# Mutating a nanobody against a Strongyloidea galectin

Our target is a galectin from Strongyloidea: MKLSRLSLRFNINLLKKNGDIALHLNPRFNEKGKGFICGKGKPGCVIRNSLVNGEWGNEEREGKNPFEKGVGFDLEIKNEEYAFQIFVNGERFASYAHRIDPREVGGLQIQGDIELTGIQLVGN

Our starting nanobody, numbered sequentially along its chain: EVKLVESGGGLVQPGGSLRLSCAASGSTIGLYDMGWYRQTPGKQRDLVADITGGSVPDYGDSVKGRFTISRDNTKNTVYLQMNSLKPEDTAVYYCYGEDIGFNEYWGQGTQVTVSS

Structure prediction before any mutation:
């Protein structure tokens, strides 16, 4: 999955049928006049959260933002027994402990002004 | 159609307090990033405070420690508690919302005037 050019924000959502979100992966880039959500003076952050029974949980924001505005990337999300493992450009970025039974994930939603050049789903 | 309506503005003495409310209709905003901007004549809107869908607040330097943003999703409403008001806080205050799909929504504004 590659981000090409211009996007200030995008979402990668792993969905349940009911619209809950097992993993909401939301890179954000701070710009002058665009908000302070990642804290003033930081170039951005990567918010991870879950939507459980229609409500957001606690945000996880730790780690250096590995995404760059206008720069392509390879993103891998490995579904392991106790957590999603998130890799960006071949390097581990974060571990996200399951808040929703990962076997209930049945959808992928990608939102934002990004250019998707490839996607691979690997099962079993 | 999502509508955001601000209230609670007015005239207050320096050092006073006001609480702004932003009531939403047409959609449930519990999932939205929400915020308050302010604008003085001849200037661009400045971000005052914002709060994520996950209820994590942040503030501009000039208001940190004096203003508190909060949300009550059961009332579909966002608040800005403004304490220790100064003349430089005088502005039109706008409620702002952004849904998970990045659509933006703005209120029409409420005037806050801090003057002796």
């Amino acid at each position: 999955m590659k981000l090409s050019r211009l996007s200030l924000r995008f979402n990668i959502n792993l969905l349940k049928k009911n619209g809950d979100i097992a993993l909401h992966l939301n890179p954000r880039f701070n710009e002058k006049g665009k908000g302070f959500i990642c804290g003033k003076g930081k170039p951005g952050c990567v918010i991870r959260n879950s939507l459980v029974n229609g409500e957001w949980g606690n945000e996880e924001r730790e780690g250096k933002n590995p995404f760059e505005k206008g720069v392509g990337f390879d993103l891998e999300i490995k579904n392991e027994e106790y957590a999603f493992q998130i890799f960006v450009n071949g390097e581990r970025f974060a571990s996200y402990a399951h808040r929703i039974d990962p076997r209930e994930v049945g959808g992928l939603q990608i939102q934002g002004d990004i250019e998707l050049t490839g996607i691979q789903l690997v099962g079993n | 159609e999502v509508k955001l309506v601000e209230s609670g503005g007015g005239l207050v003495q320096p050092g006073g307090s006001l609480r702004l409310s932003c009531a939403a209709s047409g959609s449930t905003i519990g999932l939205y990033d929400m915020g308050w901007y302010r604008q003085t004549p001849g200037k661009q809107r400045d971000l005052v405070a914002d709060i994520t869908g996950g209820s994590v607040p942040d503030y501009g330097d000039s208001v940190k420690g004096r203003f508190t943003i909060s949300r009550d999703n059961t009332k579909n409403t966002v608040y800005l508690q403004m304490n220790s008001l100064k003349p430089e806080d005088t502005a039109v205050y706008y409620c702002y919302g952004e849904d998970i799909g990045f659509n933006e929504y703005w209120g029409q504004g409420t005037q806050v005037t801090v003057s002796s």

Every structure and outcome here comes from a model's predictions, not from an experiment.

## Gly101→Arg

In the Gly101→Arg mutant, predicted binding is about as strong as in the parent sequence, our best design so far. This CDR3 glycine only grazes target Gln111, whereas arginine rests against it. The extra contact apparently buys little, so we keep glycine.

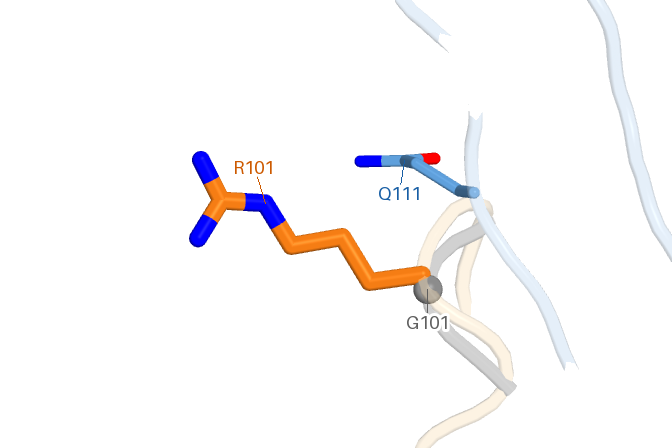
Gly101→Arg beside target Gln111, with the old side chain gray, the new one orange and target residues blue. These views use one predicted model apiece and draw its polar contacts as dashes; the discussion ignores those that don't recur across predictions.

## Gly54→Thr

So here's the deal with Gly54→Thr: it is predicted to bind worse. In CDR2, threonine packs against target Trp56 and Glu59, which glycine merely brushes, and hydrogen-bonds to Glu59. But binder Val56 loses its own contact with that glutamate, so the branched side chain may be crowding its neighbor out.

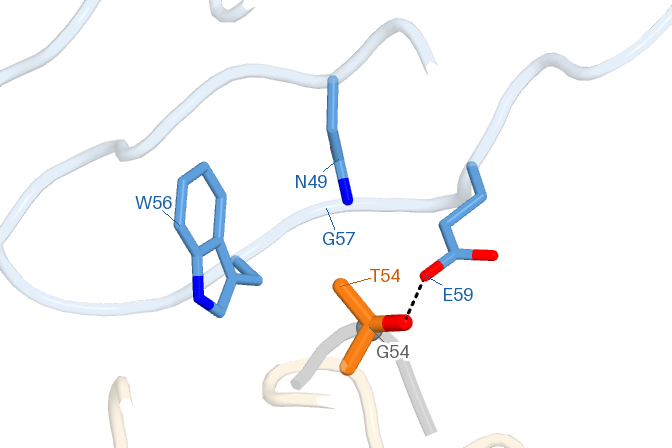
Gly54→Thr with target Asn49, Trp56, Gly57 and Glu59.

## Gly30→Asp

Per the model, binding after Gly30→Asp moves downward. Either residue at this CDR1 position only skims target Trp56, and the contacts don't explain the decline.

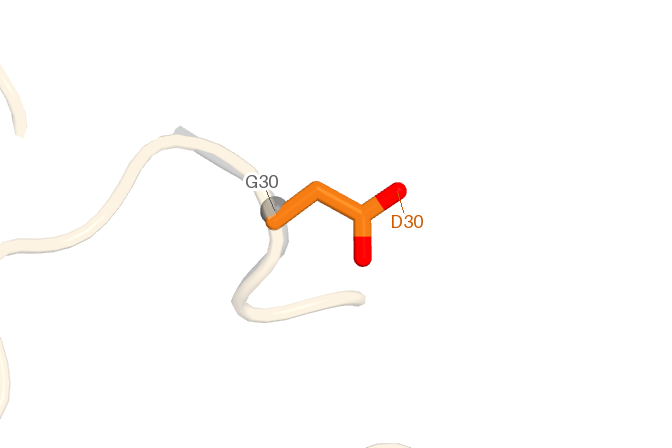
Gly30→Asp, with no target residue near enough to draw.

## Ile29→Val + Gly54→Ala

We alter the binder by Ile29→Val + Gly54→Ala, and its predicted grip tightens. In CDR1, valine reaches target Leu51, where isoleucine had no lasting partner, while alanine's methyl settles against target Glu59.

The pose also shifts. Binder Leu31 gives up its backbone hydrogen bond to target Trp56, but binder Tyr32 now lies against that tryptophan and hydrogen-bonds to target Asn49 and Glu59. We can't divide the credit, and both mutations enter the parent sequence.

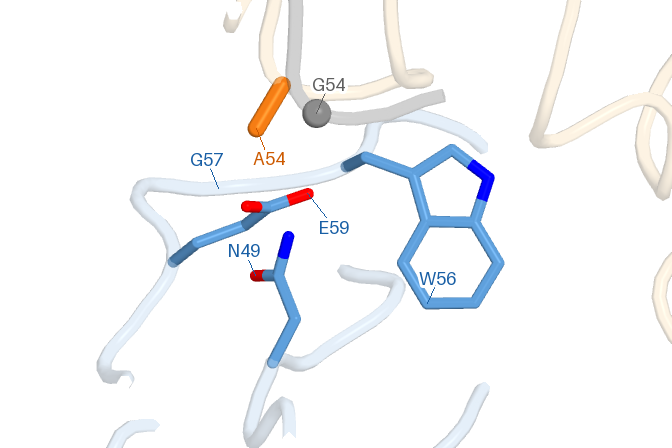
Gly54→Ala with target Asn49, Trp56, Gly57 and Glu59.

## Val29→Ile + Asp33→Glu + Thr52→Leu + Val56→Ala

Consider Val29→Ile + Asp33→Glu + Thr52→Leu + Val56→Ala. Relative to the parent sequence, predicted affinity is sharply lowered. Glu33 preserves CDR1's salt bridge to target Arg28, but Ile29 lets go of target Leu51. In CDR2, leucine lacks threonine's hydroxyl for bonding to target Glu59, and Ala56 no longer reaches that residue. Binder Ser55 picks up a hydrogen bond there, yet the thinner packing around the glutamate plausibly contributes to the drop.

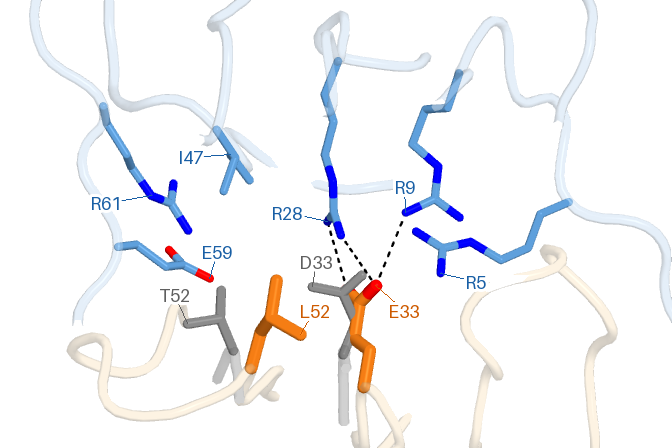
Thr52→Leu and Asp33→Glu with target residues including Arg28, Ile47 and Glu59.

## Thr52→Ser + Gly53→Asn + Ile100→Leu + Gly101→Lys

For Thr52→Ser + Gly53→Asn + Ile100→Leu + Gly101→Lys, the prediction is a loss of affinity. Serine retains the hydrogen bond to target Glu59, Asn53 gains packing against target Trp56, and Lys101 hardly meets target Gln111. In CDR3, Leu100 keeps the tryptophan contact but loses target His24. Binder Tyr32 also loses its hydrogen bonds and its contact with the tryptophan. That may matter, though we can't blame any single mutation.

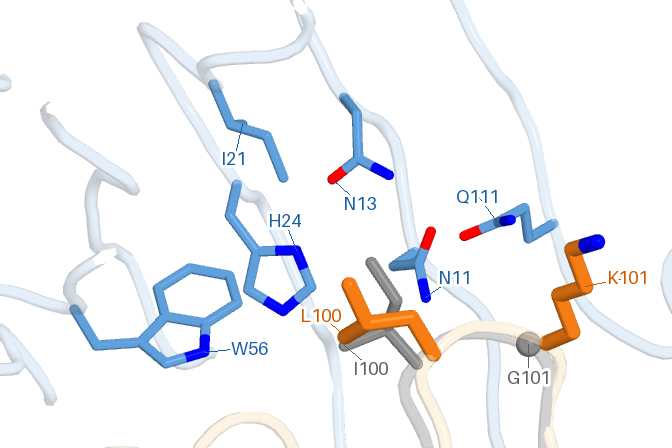
Ile100→Leu and Gly101→Lys with target residues including His24, Trp56 and Gln111.

## Ile100→Asn

In the Ile100→Asn mutant, the modelled bond with the target is far weaker than in the parent sequence. The backbone still hydrogen-bonds to target Asn11, but packing against target His24 and Trp56 disappears. This time the mutation stands alone, and it suggests that those rings want a nonpolar partner, which a small amide cannot supply.

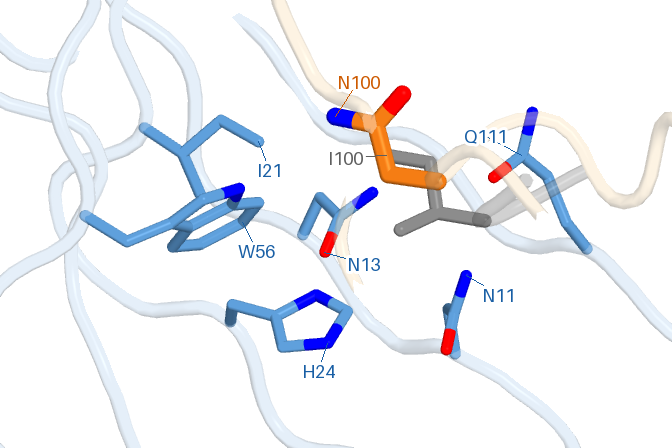
Ile100→Asn with target residues including Asn11, His24 and Trp56.

## Phe102→Gln

What about Phe102→Gln? It is expected to bind worse. This CDR3 ring lies against target Arg9, Phe10, Gln111 and Gly112. Glutamine trades all that for a hydrogen bond to the Arg9 backbone, apparently a poor substitute for a broad, flat surface.

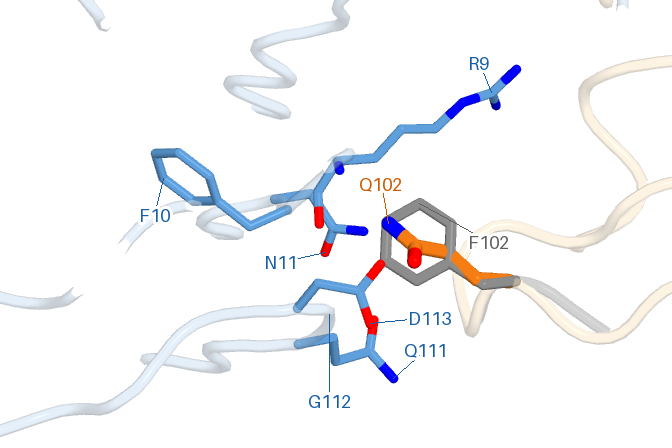
Phe102→Gln with target residues including Arg9, Phe10, Gln111 and Gly112.

## Thr52→Arg + Gly53→Tyr + Val56→Trp + Ile100→Asn

After Thr52→Arg + Gly53→Tyr + Val56→Trp + Ile100→Asn, computed binding moves steeply downward. The model cannot place this mutant reliably, so we have no new contacts to read. Asn100 is costly by itself, and the added CDR2 bulk near target Trp56 and Glu59 may compound the damage.

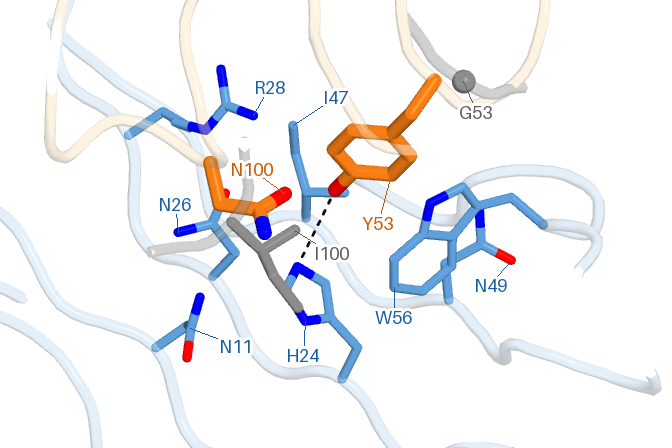
Ile100→Asn and Gly53→Tyr with target residues including His24, Asn49 and Trp56.

## Val56→Ile

With Val56→Ile, the binder's predicted grip stays about as it was. Valine sits against target Glu59, while the larger isoleucine only brushes that residue and target Arg61. Elsewhere, binder Asp33 gains a salt bridge to target Arg9, and binder Glu98 loses one to target Lys34. These changes may roughly cancel, and valine stays.

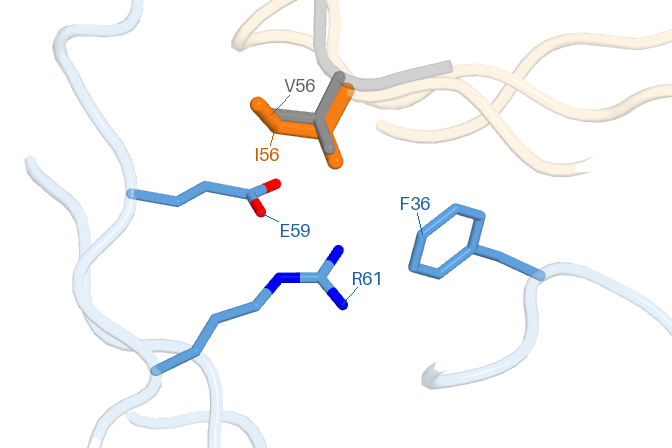
Val56→Ile with target Phe36, Glu59 and Arg61.

## Tyr96→Gly + Phe102→Trp

Now take Tyr96→Gly + Phe102→Trp. Its predicted affinity is greatly lowered. Tryptophan keeps phenylalanine's contacts and adds target Asn11. Glycine, at the base of CDR3, removes a hydrogen bond to target Lys34, and binder Glu98's salt bridge to that lysine goes too. Losing the tyrosine might loosen the loop, but we can't clear tryptophan of blame.

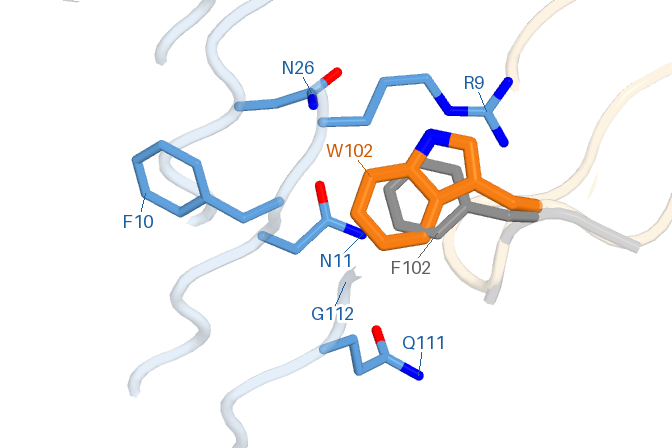
Phe102→Trp with target residues including Arg9, Phe10, Asn11 and Gln111.

## Phe102→Tyr

For Phe102→Tyr, the model predicts a gain of affinity. The ring keeps its packing, and the residue now hydrogen-bonds to target Asn11 and Asn26 and to the backbone of target Phe10 and Asn11. Binder Ile100 adds a backbone bond to target Gln111, although the salt bridge to target Lys34 is lost.

Compare this with glutamine, which offered polarity without a ring. The site seems to reward having both, and Tyr102 joins the parent sequence.

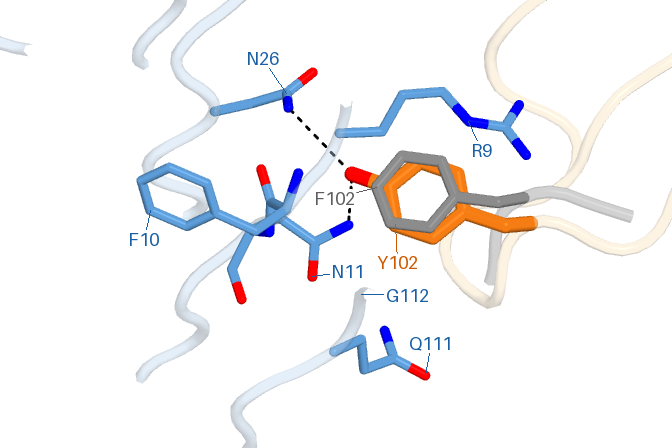
Phe102→Tyr with target residues including Arg9, Phe10, Asn11 and Asn26.

## Asp58→Tyr + Ile100→Arg

In the Asp58→Tyr + Ile100→Arg mutant, predicted binding is much weaker, and no trustworthy pose emerges. In the parent sequence, CDR2's Asp58 lightly touches target Phe36, Ile37 and Gly39, while Ile100 nestles against target His24 and Trp56. A long, charged arginine probably suits those rings poorly, though Tyr58 could also contribute.

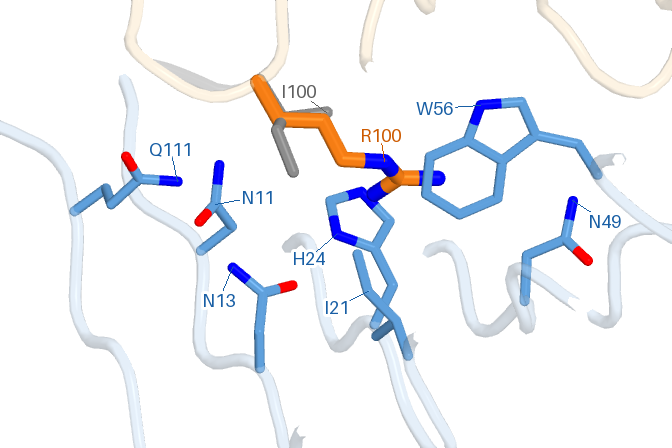
Ile100→Arg, laid onto the parent sequence's pose, with target residues including His24 and Trp56.

## Thr52→His + Tyr59→Asp

Here's the story with Thr52→His + Tyr59→Asp: the model has it binding worse. Histidine finds a hydrogen bond to target Arg28 and packs against target Ile37, but it abandons target Glu59, as do binder Ala54 and Val56. Binder position 59, also in CDR2, has no steady partner either way. Losing the glutamate is a plausible cause, but the mutations aren't separated.

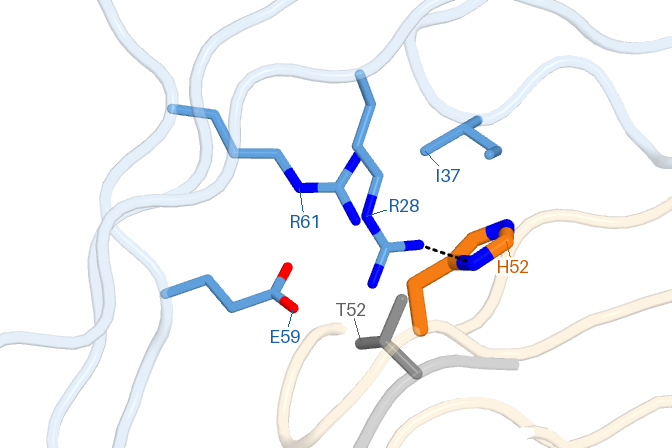
Thr52→His with target Arg28, Ile37, Glu59 and Arg61.

## Val29→Leu

Per the model, Val29→Leu sends binding downward. Valine packs against target Leu51 and makes a backbone hydrogen bond to target Trp56. Leucine loses both and touches target Gly54 instead. Since isoleucine also misses Leu51, the shorter side chain seems the better fit.

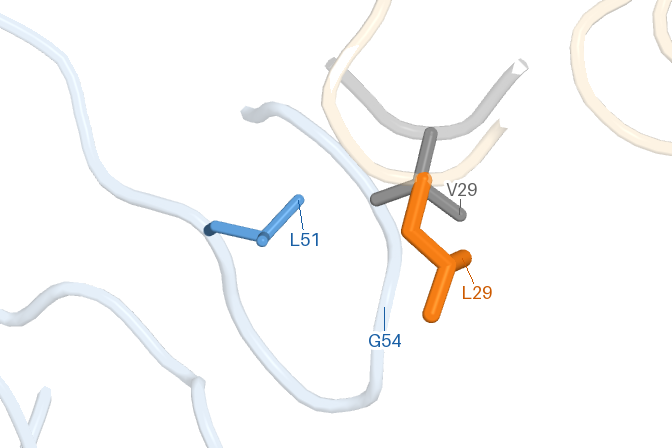
Val29→Leu with target Leu51 and Gly54.

## Thr28→Ile + Ala54→Gly + Pro57→Thr + Gly101→Ser

We alter the binder by Thr28→Ile + Ala54→Gly + Pro57→Thr + Gly101→Ser, and its modelled grip tightens. Serine's hydroxyl hydrogen-bonds to target Gln111, which glycine only grazed. Position 28 in CDR1 and position 57 in CDR2 make no lasting contact before or after, and Gly54 gives up alanine's packing against target Glu59.

Elsewhere, binder Val56 gains target Arg61, while binder Val29, Thr52 and Tyr102 each shed some packing. The serine bond is an attractive explanation, but it is never tested alone. We carry all four mutations forward.

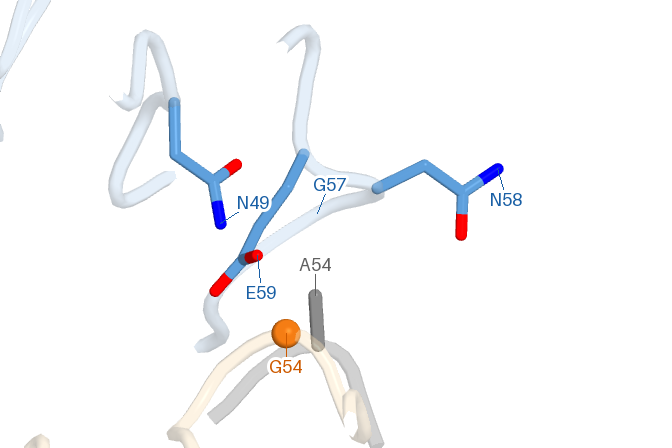
Ala54→Gly with target Asn49, Gly57, Asn58 and Glu59.

## What this galectin wants from a binder

That mutant is our best design overall, with a confidently modelled interface and far stronger predicted binding than the start: EVKLVESGGGLVQPGGSLRLSCAASGSIVGLYDMGWYRQTPGKQRDLVADITGGSVTDYGDSVKGRFTISRDNTKNTVYLQMNSLKPEDTAVYYCYGEDISYNEYWGQGTQVTVSS

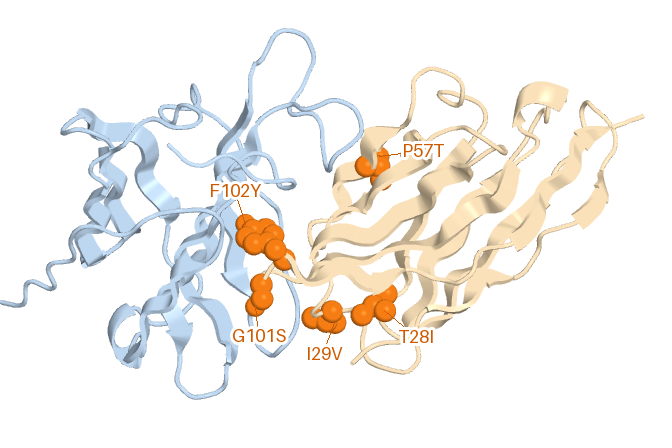
The final complex, target pale blue and binder pale orange, with side chains that differ from the start as orange spheres.

So what do the predictions favor? In CDR3, they favor nonpolar Ile100 against target His24, and Tyr102, which combines packing around target Arg9 and Phe10 with hydrogen bonds to target Asn11 and Asn26. More tentatively, they favor a small hydroxyl at binder position 101, facing target Gln111.

In CDR1 and CDR2, they favor compact Val29, glycine or alanine at 54, and Tyr32, Thr52 and Val56 gathered around target Glu59, with the tyrosine also reaching target Asn49 and Trp56. Acidic Asp33, Glu98 and Glu104 on the binder pair with target Arg28, Arg9 and Lys34, respectively, though none is tested alone.

The predictions argue against a polar residue at binder position 100, losing the ring at 102, leucine at 29, aspartate at 30 and threonine at 54. Larger residues at 52 and glycine at 96 also look risky, but we see those only alongside other mutations.